The surface this nanobody covers on the Arabidopsis thaliana BTB/POZ domain-containing protein At4g08455 is built mostly of helices, with a few loop residues, and mixes nonpolar side chains with polar and charged ones.

The target sequence is: MRCISCREEYLPRNAGTCKECYVEAGETEEELKREIDDLKAKVAFLRLSSSLDHGTSSTSRSFTDVVLIASEDNAGSPPIPAHKSVLVSRSPVFKAMLENEMEESLSGTIKISDVSYDALRTFVYYLYTAEACLDEQMACDLLVMSEKYQVKHLKSYCERFLVTKLSPDNSLMTYAFAHQHNAKHVLDAALSQIVENMDKLTKREEYMELVEKDPRLIVEIYEAYLSKQVNTAAGGTSTSKTS

The starting nanobody is: EVQLVESGGGLVQPGGSLRLSCAASRFHFSQYAMYWVRQAPGKGLEWVSMISQDGSYTKYPDSVKGRFTISRDNAKNTLYLQMNSLRPEDTAVYYCAAGSYRPFSPTKQYNDYRGQGTLVTVSS

Modelled complex:
């Protein structure tokens, strides 16, 4: 039996790992656990959760100096009080908006017209805490907002979530979404899924809709497919079809 | 809610020209591929033009190719359709539409956002 880590032959004691690699992995695991605990403590210290006052009327006591309004909601969604210093520190777009004497800086109001109240509230919470409760829809909404406001950390978080939800059935629309919003990590993962399942996906109604309505995306898919076929032919080695 | 408002329709003689505009609000316009679709009386929707997010790619069906030109101004959140050499068969209500790709929505409509339309009548 060969150790999957060091590739040395050994008697089977640990499924695929020799004793030395198993012990070393255990020591590394304990060091990483300690580092994680230390980082969690640092995050707890730095987190600004207590600065958020979503559910109370005492926003003036939190020293907030700006409000965000989700203008998509018709029922007069509550303003979301926030701190300019937090918005500026997390987003180059808010920095430019709030430091350059724009209307938003002078009025203390930021209207955001393409977002629900729930998405805006979750976005603001992320700027303070680096946490968000995601489902598939919220991850898409926050990815769009993170691209608009250049919050790279949130964009990466949403991308990782969407990759975990990727399947052949959703790969075409996920590719189109990622292309639309410059989400490279999701784009590459979706493209790999599409190329691996090309025979099934080219028969779907949504594929035909893309051919008609956004053929640039289809050209890119076929270029990736052809590149895989060329690499497979040139390699001649793998069972792979590097699918 | 997303708002798309078309304008510029009207009555025009065959061979004439019109320029349609679509004012977009309440969404990040520059992140959307945009479309014009039309509906002639008693017929279904027909796609008539597409433009990519940055304006670098456009597409037209054969029925309008060479006569219609789509353009966009992302700074003004405005989509345009220049229609030249108009024919009676171009008579329709013209709609502006935004392509929204949502991989987990049960309604994966390619034209999730569409305006109220503007009527174009080509008649002598």
């Amino acid at each position: 039996m060969r150790c999957i880590s060091c590739r040395e032959e050994y008697l089977p004691r640990n499924a695929g790992t020799c004793k030395e690699c198993y012990v070393e992995a255990g020591e590394t695991e304990e060091e990483l656990k300690r580092e994680i605990d230390d980082l969690k403590a640092k995050v707890a210290f730095l987190r600004l959760s207590s600065s958020l006052d979503h559910g109370t009327s005492s926003t003036s006591r939190s020293f907030t100096d700006v409000v965000l309004i989700a203008s998509e909601d018709n029922a007069g969604s509550p303003p979301i009080p926030a701190h300019k210093s937090v918005l500026v520190s997390r987003s180059p777009v808010f920095k430019a908006m709030l430091e350059n004497e724009m209307e938003e800086s002078l009025s203390g109001t930021i209207k955001i017209s393409d977002v629900s109240y729930d998405a805006l509230r979750t976005f603001v919470y992320y700027l303070y805490t680096a946490e968000a409760c995601l489902d598939e829809q919220m991850a898409c909404d926050l990815l769009v907002m993170s691209e608009k406001y250049q919050v790279k950390h949130l964009k990466s978080y949403c991308e990782r979530f969407l990759v975990t939800k990727l399947s052949p059935d959703n790969s075409l629309m996920t590719y189109a979404f990622a292309h639309q919003h410059n989400a490279k990590h999701v784009l590459d993962a979706a493209l790999s899924q599409i190329v691996e399942n090309m025979d099934k996906l080219t028969k779907r109604e949504e594929y035909m809709e893309l051919v008609e309505k956004d053929p640039r995306l289809i050209v890119e898919i076929y270029e990736a497919y052809l590149s895989k076929q060329v690499n497979t032919a040139a390699g001649g080695t793998s069972t792979s079809k590097t699918s | 809610e997303v708002q798309l408002v078309e304008s510029g329709g009207g009555l025009v003689q065959p061979g004439g020209s019109l320029r349609l505009s679509c004012a977009a609000s309440r969404f990040h316009f520059s992140q959307y591929a945009m479309y014009w679709v039309r509906q002639a009386p008693g017929k279904g929707l027909e796609w008539v033009s597409m433009i990519s997010q940055d304006g670098s790619y456009t597409k037209y069906p054969d029925s309008v190719k060479g006569r219609f030109t789509i353009s966009r101004d992302n700074a003004k959140n405005t989509l345009y359709l220049q229609m030249n050499s108009l024919r009676p068969e171009d008579t329709a209500v013209y709609y502006c539409a935004a392509g929204s790709y949502r991989p987990f929505s049960p309604t994966k409509q390619y034209n999730d956002y569409r305006g109220q339309g503007t009527l174009v009548t080509v008649s002598s």

All structures and outcomes here are computed predictions, untested by experiment. Residues are numbered sequentially along each chain, without an antibody numbering scheme. Each variant carries one swap and is compared with the parent sequence, the best design up to that point.

Applied to the starting nanobody, S56E in CDR2 is predicted to be binding-neutral. Neither version settles reliably on the target, so there are no contacts by which to judge the added negative charge. S56 stays.

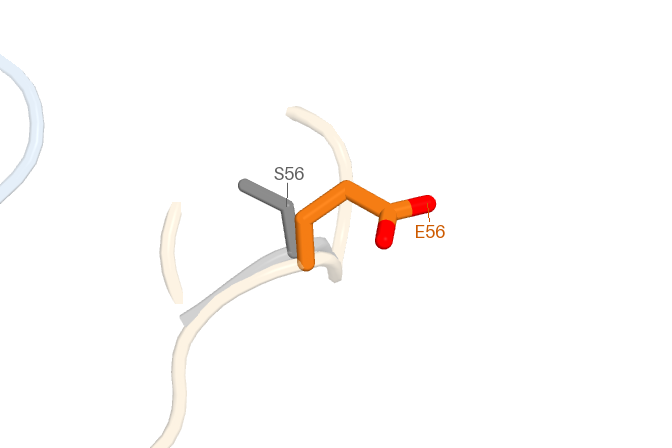
The S56E swap, with the old binder overlaid on the new pose; in close-ups the old side chain is gray, the new one orange and any nearby target residues blue. Dashes in these pictures mark polar contacts in a single prediction; the discussion ignores those that don't recur across predictions.

In a word, the prediction for S100H in CDR3 is worse. Histidine is much bulkier than serine, but with both binding poses uncertain, the cause remains open. The parent sequence keeps S100.

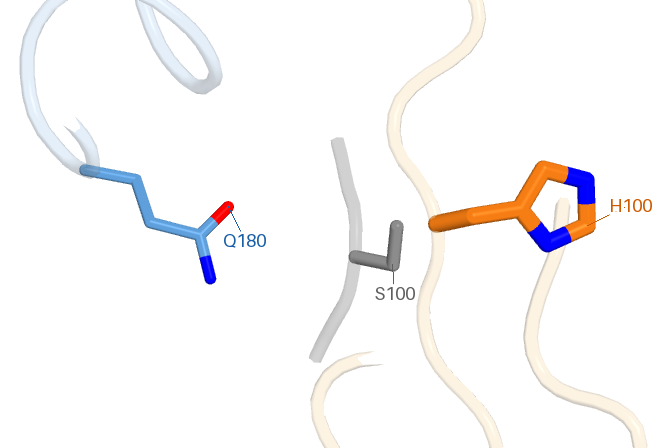
The S100H swap beside target Q180.

Q31R, in CDR1, yields a binder modelled as roughly equivalent to the parent sequence. Trading a neutral amide for a positive guanidinium group leaves the nanobody's placement unresolved, and the swap is set aside.

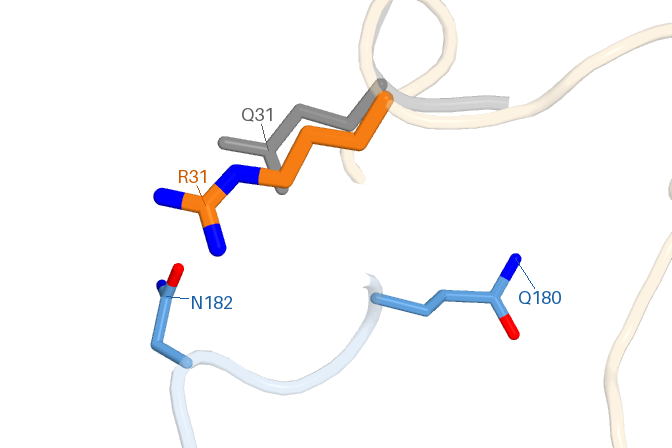
The Q31R swap with target Q180 and N182, the old binder overlaid on the new pose.

Applied to the parent sequence, Q31K is predicted to favor binding. A well-defined pose appears, in which K31 lies against target Q180 and hydrogen bonds to target N182 and the backbone of H179. Since arginine brings no such gain, lysine's slimmer shape or bonding geometry probably matters beyond its charge. Q31K is carried forward.

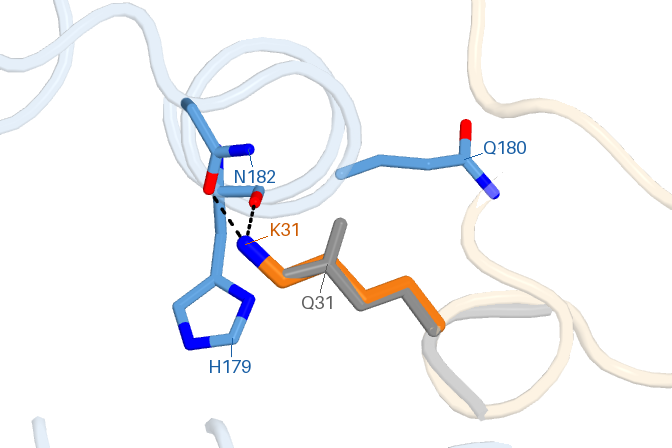
The Q31K swap with target H179, Q180 and N182, the old binder overlaid on the new pose.

The one-word forecast for N111G in CDR3 is neutral. Neither asparagine nor glycine keeps a lasting contact with the target. Elsewhere, binder Y32 gains packing against target H181, while binder Y101 loses a hydrogen bond to target D214 and binder E1 approaches the similarly charged target E103 and E104. These shifts may cancel, and the swap is not kept.

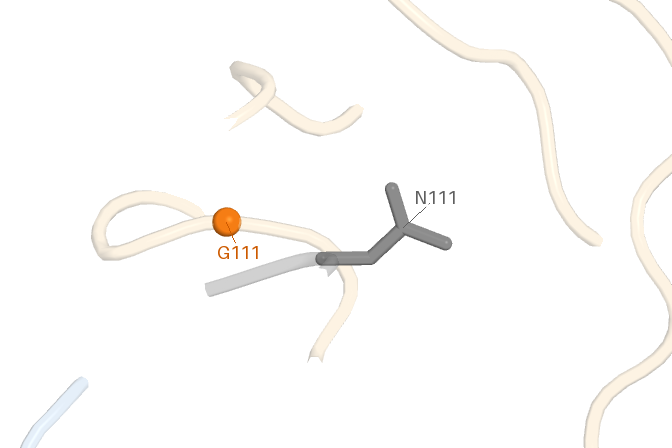
The N111G swap, with no target residue near enough to draw.

S52M, in CDR2, yields a far looser binder in the prediction. The serine only grazes target K213, yet with methionine the nanobody no longer has a dependable pose. A long side chain may simply not fit here, so a light contact need not mean spare room. S52 stays.

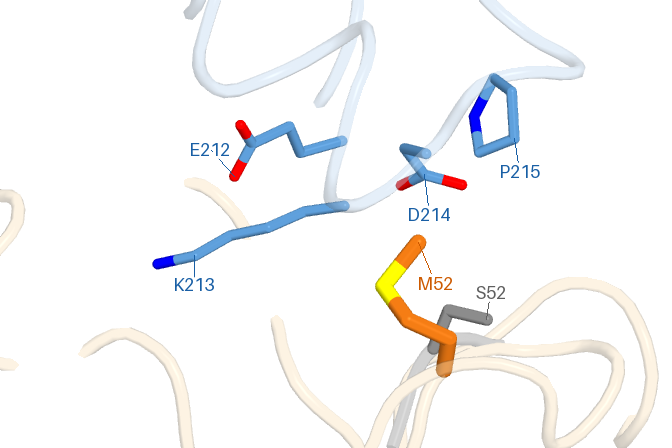
The S52M swap with target E212, K213, D214 and P215.

Made in the parent sequence, N111F strongly favors predicted binding. Where asparagine has no stable partner, phenylalanine just brushes target D114, and neighboring binder D112 gains a hydrogen bond to target H181. The ring might help position CDR3, but these modest changes do not explain so large a gain. N111F joins Q31K in the parent sequence.

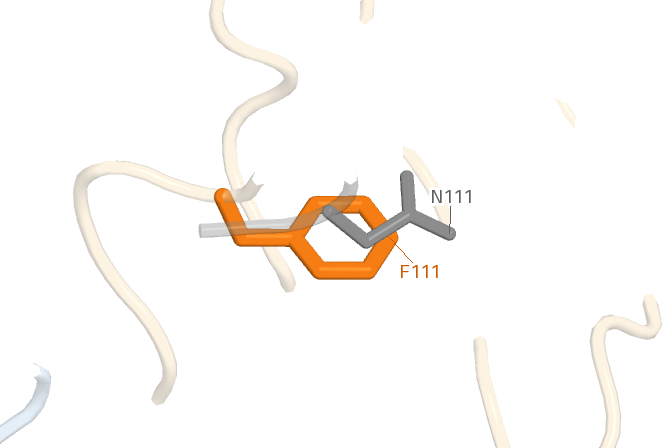
The N111F swap, with no target residue within drawing range.

Summed up in a word, Y57E in CDR2 is computed to be neutral. Tyrosine rests against target E212, whereas glutamate puts a like charge beside it. Binder Q53 also trades its hydrogen bond to target D214 for packing against K213. New contacts, from binder E1 to target M102 and from binder R114 to the backbone of target S71, may offset the cost. Y57 stays.

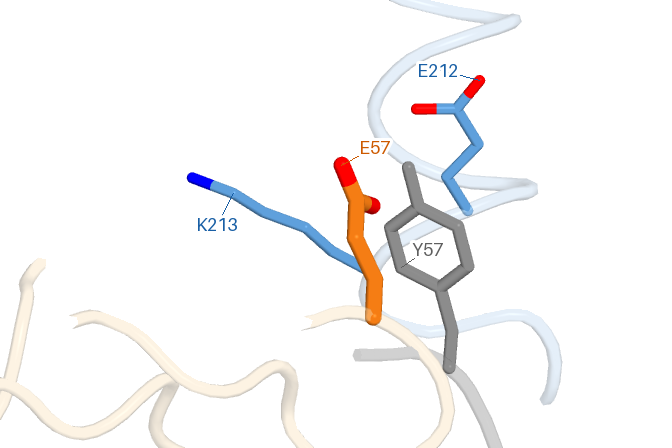
The Y57E swap with target E212 and K213.

Y110N, in CDR3, is expected to yield a much looser binder. Tyrosine leans on target Q137, a contact the smaller asparagine does not maintain. Hydrogen bonds from the binder's K31 backbone to target Q180 and from binder Y32 to target H181 also vanish, as does the packing of binder S52 against target K213. Binder K59 gains a salt bridge to target E212, but two like-charge pairings appear as well. The ring may therefore steady the wider interface, and Y110 is retained.

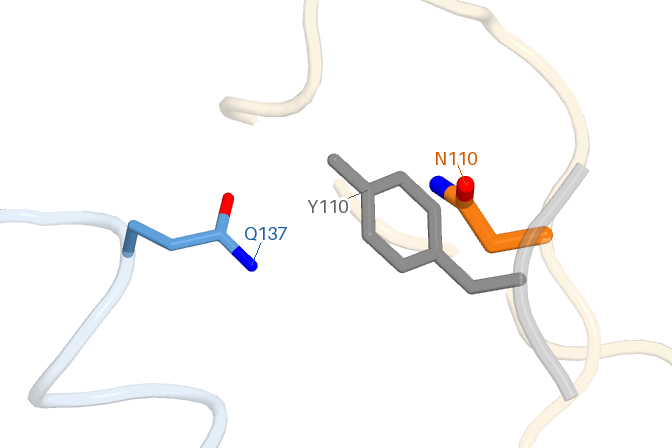
The Y110N swap beside target Q137.

Applied to the parent sequence, M50D in CDR2 is modelled as binding-neutral. Methionine sits against target K213, while aspartate finds no consistent partner, despite a charge that could suit lysine. New packing between binder Y101 and target L217 may compensate. The parent sequence is unchanged.

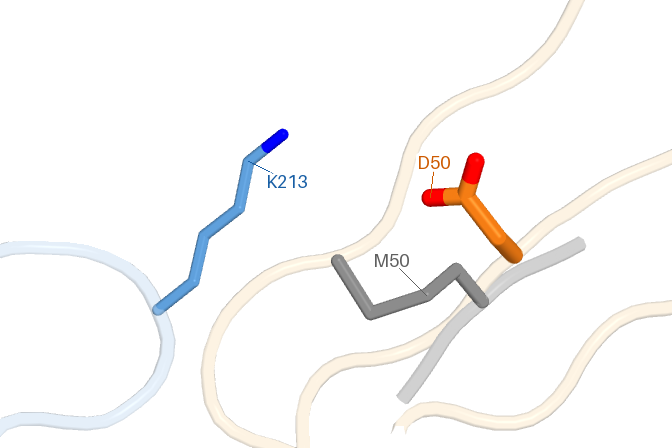
The M50D swap beside target K213.

Put briefly, the prediction for K31V is far worse. Lysine engages target H179, Q180 and N182, and with valine the whole pose becomes uncertain. Short, branched and nonpolar, valine cannot make side-chain hydrogen bonds, which supports reading lysine as an anchor. K31 stays.

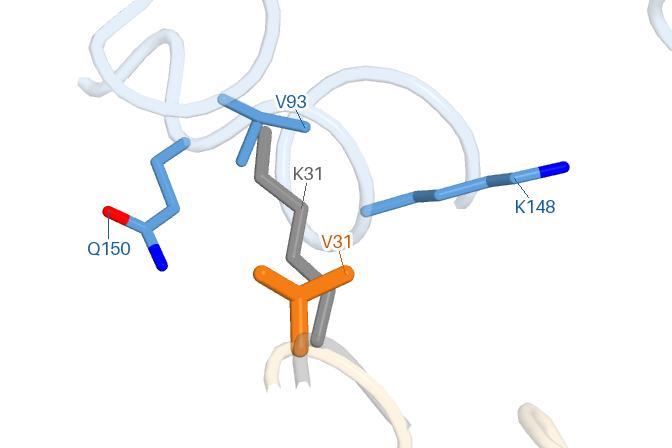
The K31V swap with target V93, K148 and Q150, the old binder overlaid on the new pose.

M50E yields a binder predicted to hold the target more tightly. Methionine's packing against target K213 becomes a salt bridge, and binder Y101 gains packing against target D214 and L217. Glutamate is one methylene longer than aspartate, which suggests that a negative charge pays off here only when it can reach the lysine. M50E is carried forward.

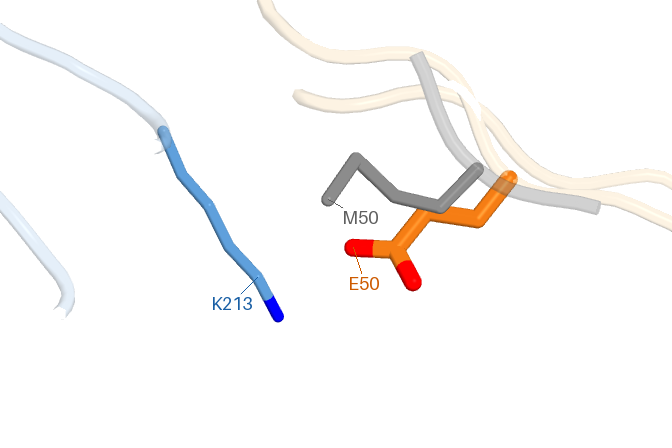
The M50E swap beside target K213.

Applied to this parent sequence, Y101W in CDR3 is predicted to disfavor binding. Tyrosine nestles among target M173, A176, F177, Q180, L210, D214 and L217, and hydrogen bonds to D214. Tryptophan keeps several of these contacts and adds target E209 and K213, but gives up that bond and the packing against Q180, D214 and L217. Binder Q53 loses its own bond to target D214 too. The site seems to suit a smaller ring with a polar tip, so Y101 stays.

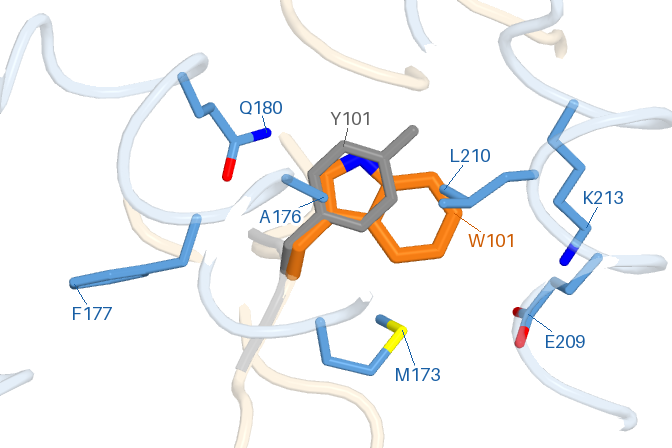
The Y101W swap among target M173, A176, F177, Q180, E209, L210 and K213.

For P103S in CDR3, the computed verdict in a word is worse. Proline fits against target C140, M173, T174 and F177, a largely nonpolar patch, whereas serine hydrogen bonds to target Q137 instead. Binder R102 gains contacts, but binder Y57, Y101 and F104 each lose some packing. The new polar bonds apparently cannot replace proline's fit and rigidity, and the swap is dropped.

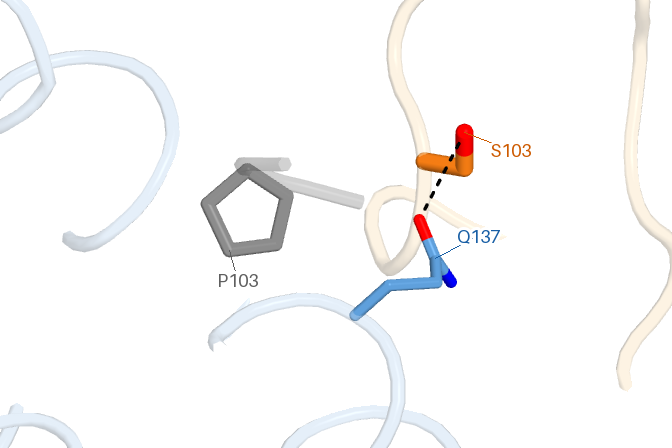
The P103S swap with target Q137, the old binder overlaid on the new pose.

The best design overall combines Q31K, M50E and N111F. It has a confidently modelled interface and is predicted to bind far better than the start.

Its sequence is: EVQLVESGGGLVQPGGSLRLSCAASRFHFSKYAMYWVRQAPGKGLEWVSEISQDGSYTKYPDSVKGRFTISRDNAKNTLYLQMNSLRPEDTAVYYCAAGSYRPFSPTKQYFDYRGQGTLVTVSS

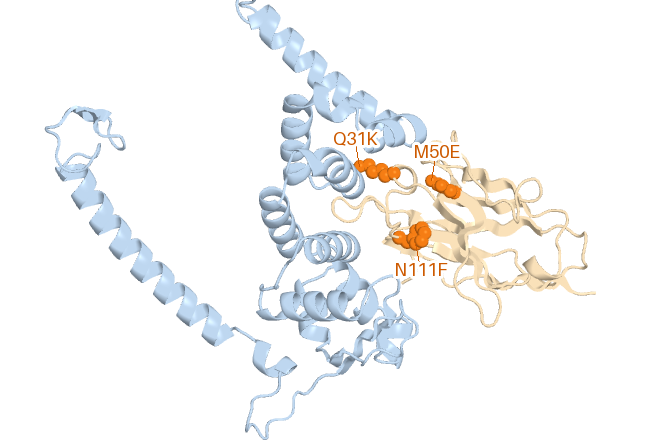
The whole final complex, with the target pale blue, the binder pale orange and side chains that differ from the start as orange spheres.

Against this target, the predictions favor a CDR3 that covers the nonpolar patch around target M173 and F177 with tyrosine at 101 and proline at 103. Alongside them, binder R102 forms a salt bridge with target D141 and binder F104 adds packing, though no variant tests either. They also favor polar side chains of the proper reach and shape: lysine at binder position 31 for target H179, Q180 and N182, and glutamate at binder position 50 for target K213. Aromatic rings are preferred at binder positions 110 and 111, although neither is a main contact in the final complex.

Within the binder, the predictions argue against methionine at 52, histidine at 100 and tryptophan at 101, all of which add bulk, and against valine at 31, serine at 103 and asparagine at 110, which give up existing contacts. Charge alone brings no predicted gain, as arginine at 31 and aspartate at 50 show; the favored side chains appear to be those that also place that charge where the target can meet it.